Scientist: The target is an FCD domain-containing protein from Rhodobacterales: MTDTAQTEQRPVPVHEQVHAELREMILLGHLAPGQPVTLQGLVELLGAGMTPVRESVRRLIAEGALEFQGNRRVCVPVMDAARFAELEFARLALEPRLAEEACHAMNAADIEALKAIDLKLDQAIESGDAAAYMAQNYRFHFALYGASGAQILLPMAESLWLRYGPLSRVICGKYGTLNMTDRHEEALSALRAGDAKAVAQAIRDDICEGFQIVRSTMNWPAEIAAPALAGSAGAQVAADEVN

The starting design is a 68-residue minibinder: MKELLEEKKKEFEEKGIKTKKEFDEALNELQASGIWNNEELKNLDEEEDEVLESLFSLMVKLFKKVNQ

Here is the predicted structure of the unmutated complex.
Amino acid sequence: MTDTAQTEQRPVPVHEQVHAELREMILLGHLAPGQPVTLQGLVELLGAGMTPVRESVRRLIAEGALEFQGNRRVCVPVMDAARFAELEFARLALEPRLAEEACHAMNAADIEALKAIDLKLDQAIESGDAAAYMAQNYRFHFALYGASGAQILLPMAESLWLRYGPLSRVICGKYGTLNMTDRHEEALSALRAGDAKAVAQAIRDDICEGFQIVRSTMNWPAEIAAPALAGSAGAQVAADEVN
Amino acid sequence: MKELLEEKKKEFEEKGIKTKKEFDEALNELQASGIWNNEELKNLDEEEDEVLESLFSLMVKLFKKVNQ
Repeated sequence: MTDTAQTEQRPVPVHEQVHAELREMILLGHLAPGQPVTLQGLVELLGAGMTPVRESVRRLIAEGALEFQGNRRVCVPVMDAARFAELEFARLALEPRLAEEACHAMNAADIEALKAIDLKLDQAIESGDAAAYMAQNYRFHFALYGASGAQILLPMAESLWLRYGPLSRVICGKYGTLNMTDRHEEALSALRAGDAKAVAQAIRDDICEGFQIVRSTMNWPAEIAAPALAGSAGAQVAADEVN
Repeated sequence: MKELLEEKKKEFEEKGIKTKKEFDEALNELQASGIWNNEELKNLDEEEDEVLESLFSLMVKLFKKVNQ
């Protein structure tokens, strides 16, 4: 491997650099659900021009990772328990399949690259670095899924992680270091054995455990707007201005 | 709402945040306070909006400082 980062960096257009940086901030939970941020604030944060920031925000809103709040403000959408269950269903529908297909395409060098990422996860756990843990956890999954060669499912899974990441920050600051490594070791063992269904199962188990932790830890927003709304004729929208 | 935002900004300032871990903890506390779930955030007047902007500016400065 070359010893300089310059030989591994590819030229990236400014607008894609800005987009990647903002995407990463959302993925790592640096923007809390519901927290308003202004476009000007993002310009300052990213050290970028308004045009590429606005372009990235529009892309992320189209993806559902951000939403407009008006007056040039955006936020990561607030998640309720029902939407969280949909997110879990979607990840379970896509990611075990991606892992299964990846197993058929991975060689020993690919598997060792995944192990190297998992070792960085261990280091993040030992140092208590929750942001590094989240970053390496994302890298582990998508290095695995990337081997699938899937051109439609992979971007869909990446989009789901943008919605998951902000919620997982609540855990990783306090509770996110336990037991996550065990499922990654199961996936690695299955990959070494060429057992694609076992890889898929390890990923399924990993997802379920993560969602169980988030679900048991989060203070979900009240469903005040929906408790009595049956959706029949004459339905009204009630705004909860106090809570 | 103005008073709540000013209170949260003051709490952020008084923590003396110097490390990435301290910044992460302060963010978690702010989120846990429930302030971002308050529907009033959608209809801020000019004074409230100015306080929110100053809180975000502080958070940006600290984020950059701890990640240098």

Where do they meet?

Colleague: The structures and binding outcomes here all come from computation, not measurement. The binder's second helix sits by the target's A32 and R169, and a binder loop rests W36 on the target's G34, Q35 and P36. The third helix runs from the target's R73 past T38 to L45.

Scientist: Is the first replacement, E39A, likely to hurt the interaction?

Colleague: No, it is predicted to stay about the same. Neither residue at this binder loop position has a steady target contact, and the starting design remains the running best.

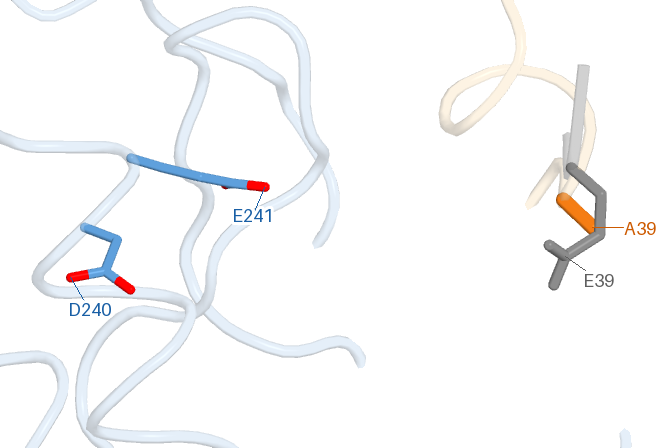
E39A near the target's D240 and E241, with the old side chain gray, the new one orange and target residues blue. In every panel, a dashed line is a polar contact in that particular model; the text follows the consensus of the predictions, so the two can differ.

Scientist: Does L41V improve or worsen predicted binding?

Colleague: Neither; it looks neutral, and leucine stays. Both side chains rest on the target's P36 from the binder's loop, so the smaller one seems sufficient.

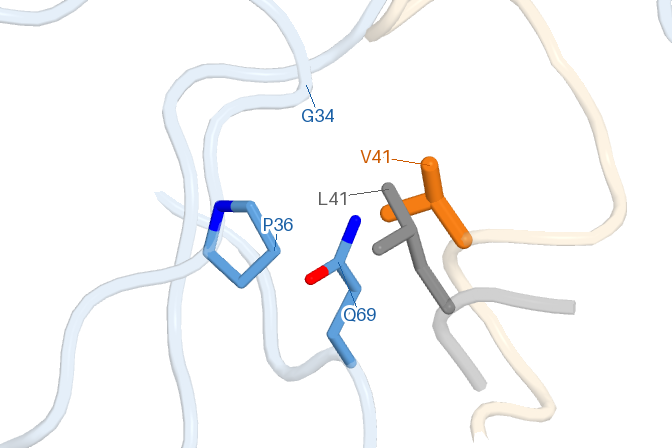
L41V with the target's G34, P36 and Q69.

Scientist: Is D24Y+E53D+V60I expected to bind less well than the running best?

Colleague: No, better binding is expected, and this becomes the running best. In the second helix, D24 gives up a salt bridge and hydrogen bond with the target's R169, while Y24 lies against its A130 and A131. In the third, E53's hydrogen bond to the target's T38 gives way to a D53 salt bridge with R73. I60 keeps valine's contact with the target's L45 and adds E44.

The binder's K20 and K21 also reach the target's D129 and G128, respectively, while its K64 stops packing against the target's L45. No single replacement can take the credit.

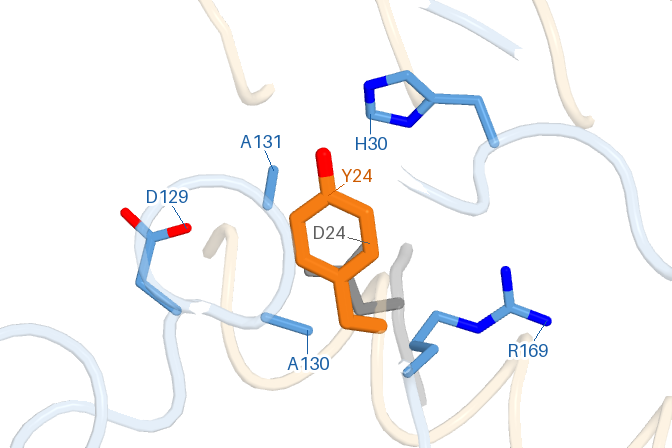
D24Y with the target's H30, A130, A131 and R169.

Scientist: Is A32Y predicted to bind more strongly?

Colleague: No, it is predicted to bind more weakly. This second-helix alanine only grazes the target's N219. The variant has no reliable placement, so a lack of room for the ring is only a guess.

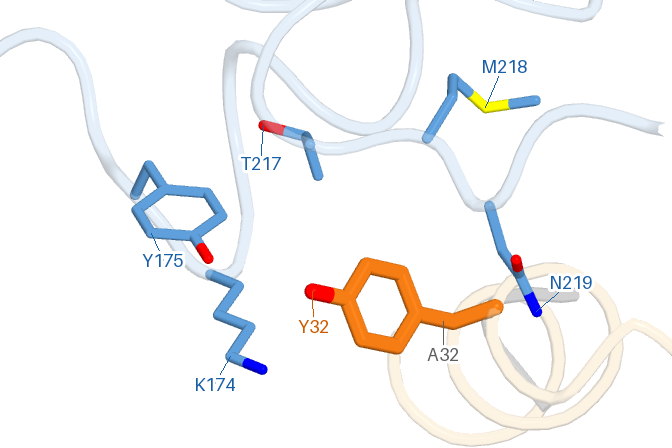
A32Y with the target's Y175, M218 and N219.

Scientist: Is L41I+K42G+L44K likely to hurt the interaction?

Colleague: Yes, it is predicted to hurt badly, leaving no dependable pose. In the binder's loop, L41 rests on the target's P36, while K42 and L44 just brush its Q69 and N71. Glycine might loosen the loop, and lysine might be repelled by target arginines, but the effects cannot be separated.

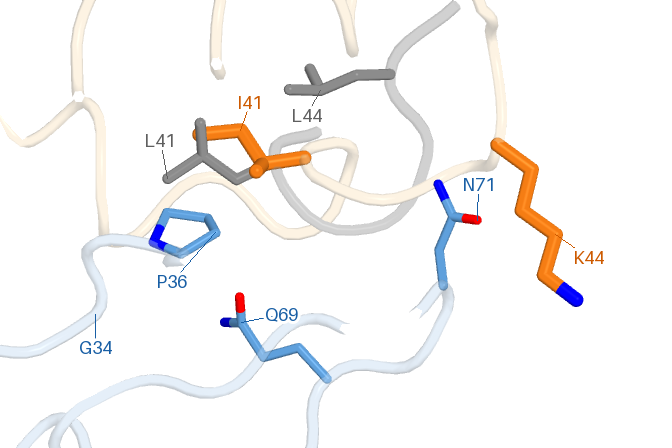
L41I and L44K with the target's P36, Q69 and N71.

Scientist: Does G34R improve or worsen binding?

Colleague: It is predicted to worsen it, with the pose uncertain. The binder's G34 hardly meets the target's N219. Perhaps this loop needs glycine's backbone freedom or small size.

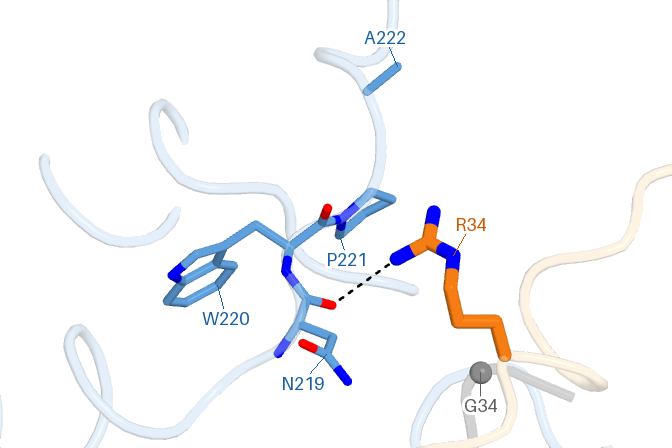
G34R with the target's N219, W220 and P221.

Scientist: Is K21N expected to bind less well?

Colleague: Yes, weaker binding is predicted, with no clear pose. From the second helix, lysine lies against the target's G128. Asparagine is shorter and less suited to helices, and either could matter.

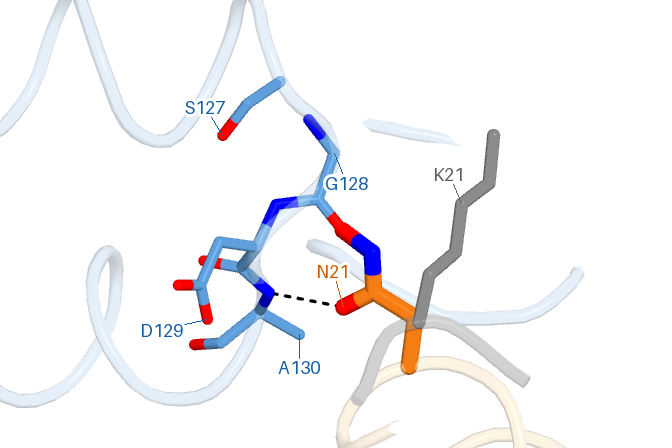
K21N with the target's G128 and D129.

Scientist: Is D49L predicted to bind more strongly?

Colleague: No, it appears comparable and is not kept. This third-helix position trades a salt bridge with the target's R73 for packing against it, so that charge pair seems dispensable. The binder's K64 regains the target's L45, but its N37 loses a hydrogen bond to the target's N219, and its L52 leaves the target's R73.

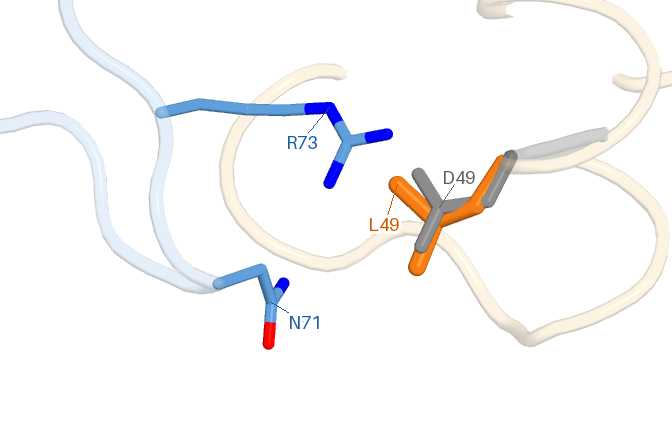
D49L with the target's N71 and R73.

Scientist: Is N37L likely to hurt the interaction?

Colleague: No, it is expected to stay about the same, and asparagine remains. From the binder's loop, N37 hydrogen-bonds to the target's N219 backbone and touches P221. Leucine instead settles against the target's V78 and N219, apparently an even exchange.

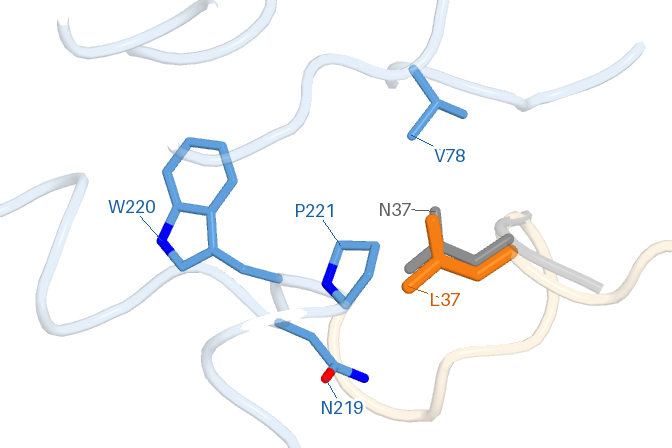
N37L with the target's V78, N219 and P221.

Scientist: Does N28A improve or worsen binding?

Colleague: Neither; it is modelled as neutral and is not carried forward. This second-helix asparagine hydrogen-bonds to the target's R169 and touches V170. Alanine keeps only the packing against R169, and the binder's L52 leaves the target's R73. The hydrogen bond seems optional.

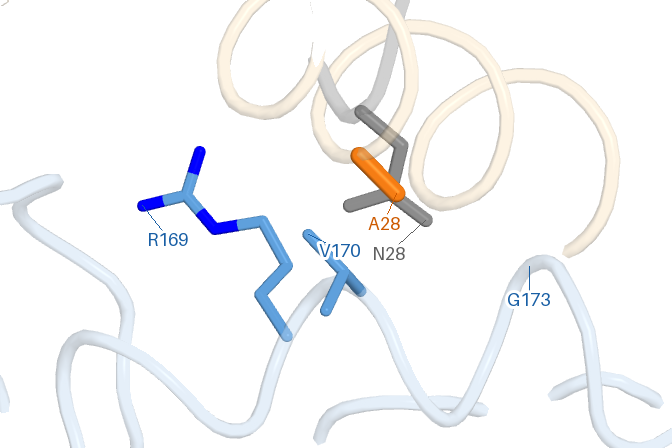
N28A with the target's R169 and V170.

Scientist: Would L44I be expected to bind less well?

Colleague: Yes, weaker binding is expected, and the pose is unresolved. This loop leucine only skims the target's N71, so contacts do not explain the result.

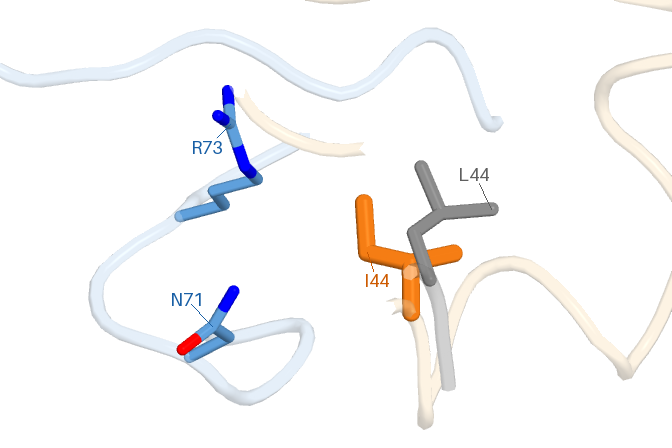
L44I with the target's N71 and R73.

Scientist: Is Q31L predicted to bind more strongly?

Colleague: No, it is predicted to bind much more weakly, with no trustworthy pose. From the second helix, Q31 touches the target's A32 and hydrogen-bonds to its R169. Leucine cannot make that bond, which may account for the drop.

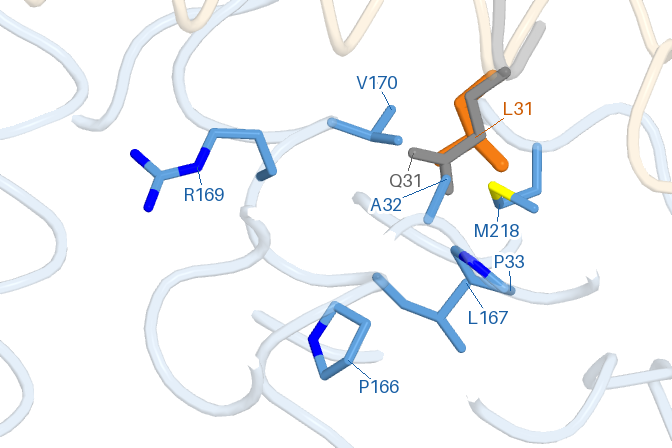
Q31L with the target's A32, P33 and R169.

Scientist: Is N28M likely to hurt the interaction?

Colleague: Yes, it is expected to, and the placement becomes uncertain. Alanine is tolerated without asparagine's hydrogen bond, so the trouble may be fitting a longer side chain beside the target's R169 and V170.

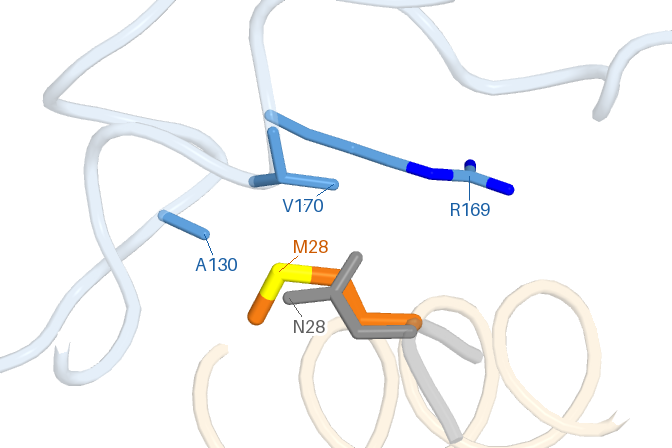
N28M with the target's A130, R169 and V170.

Scientist: Does Q31I improve or worsen binding?

Colleague: It is predicted to worsen it, though less than leucine, again without a firm pose. Both hydrophobic replacements lack glutamine's amide, suggesting that its bond to the target's R169 matters.

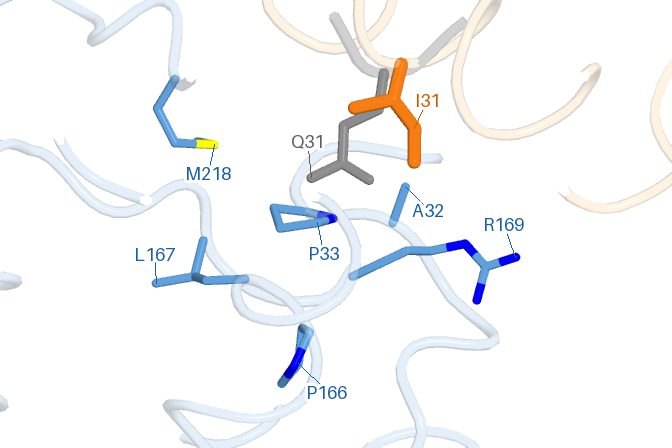
Q31I with the target's A32, P33 and R169.

Scientist: Is N37W+L41Y+M59T expected to bind less well?

Colleague: Yes, far weaker binding is predicted, with no settled pose. The binder's N37 and L41 meet the target's N219 and P36, and its third-helix M59 grazes the target's Q35. The loop tolerates N37L and L41V, so large rings may crowd it, but threonine could also be responsible.

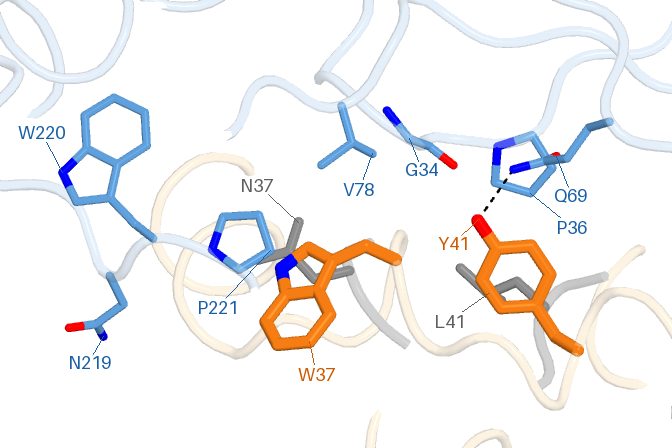
N37W and L41Y with the target's P36, V78, N219 and P221.

Scientist: Is K21E+W36Y+D53Q predicted to bind more strongly?

Colleague: No, it is expected to bind much more weakly, and it cannot be placed reliably. The binder's K21, which touches the target's G128, reverses charge near its D129. The tryptophan covering the target's G34 to P36 becomes a smaller ring, and glutamine cannot keep D53's salt bridge with the target's R73. Any of these could contribute.

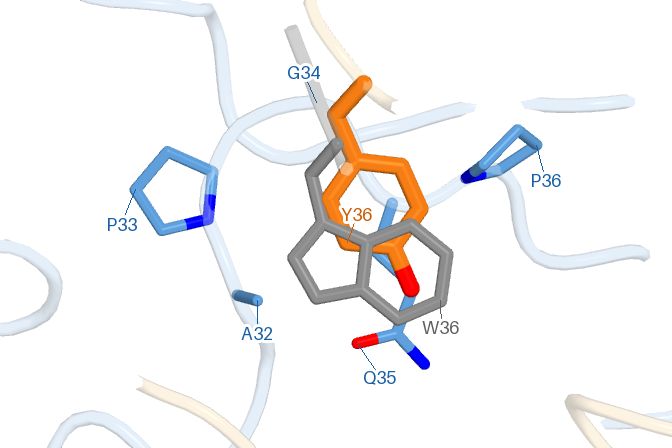
W36Y with the target's G34, Q35 and P36.

Scientist: Is S57D likely to hurt the interaction?

Colleague: No, it is actually predicted to help, and it joins the running best. This third-helix serine has no steady target contact, and aspartate sits near the target's E44, a like charge. The contacts do not explain the gain.

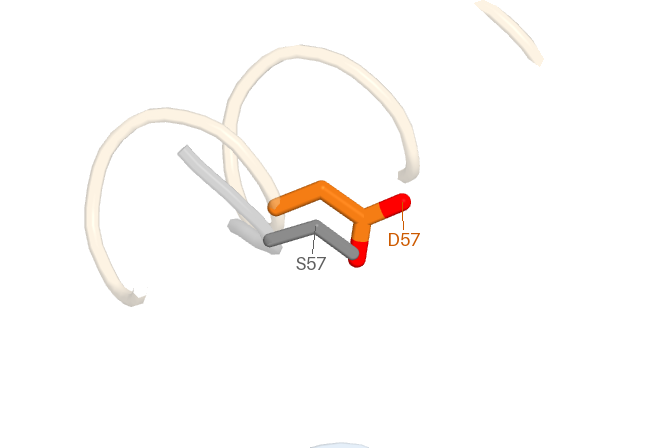
S57D, with no target residue close enough to be drawn.

Scientist: Does F56G improve or worsen binding?

Colleague: It is predicted to improve it greatly and is carried forward. The third-helix phenylalanine presses on the target's V37 and G41, whereas glycine only brushes its P36. Elsewhere, the binder's Y24 gains a hydrogen bond to the target's H30, and its L27 and W36 reach the target's A32 and P33, respectively.

The binder's K20 loses its salt bridge, its K21 leaves the target's G128, and its N28 leaves the target's V170. Removing the ring plausibly lets the whole binder settle into a better fit.

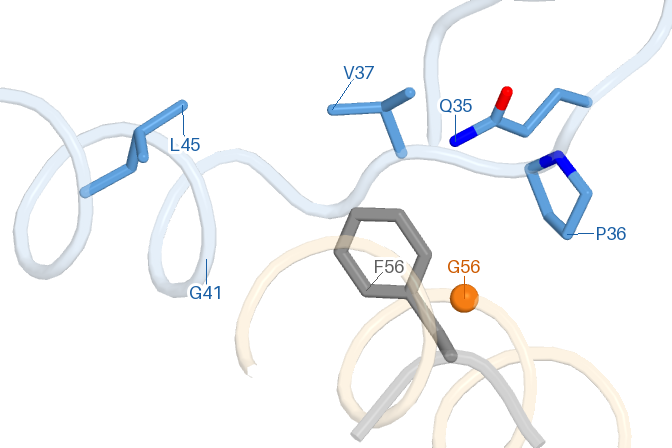
F56G with the target's P36, V37 and G41.

Scientist: Which design is best overall?

Colleague: The one carrying D24Y+E53D+F56G+S57D+V60I. Its modelled interface is confident, and it is predicted to bind far better than the start. Its sequence is: MKELLEEKKKEFEEKGIKTKKEFYEALNELQASGIWNNEELKNLDEEEDEVLDSLGDLMIKLFKKVNQ

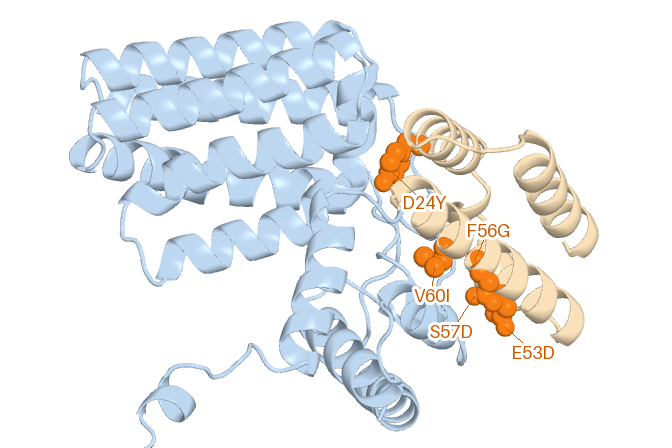
The final complex, with the target pale blue, the binder pale orange and side chains that differ from the start as orange spheres.

Scientist: What does this target want from a binder?

Colleague: The predictions favor a polar Q31 bonding to the target's R169, flanked by Y24 against the target's H30 and A131, and W36 across its P33 to P36. Along the binder's third helix, they favor acidic E46, D49 and D53 facing the target's R72 and R73, although position 49 also accepts leucine. D57 hydrogen-bonds to the target's T38 in the final model, and hydrophobic I60 and F63 cover its L45. Several of these roles rest on modelled contacts or grouped replacements alone.

Space seems to matter too. The predictions favor glycine over phenylalanine at binder position 56, small residues at 28, 32 and 34, and keeping K21 and L44. They argue against leucine or isoleucine at 31 and, more tentatively, against large rings at 37 and 41.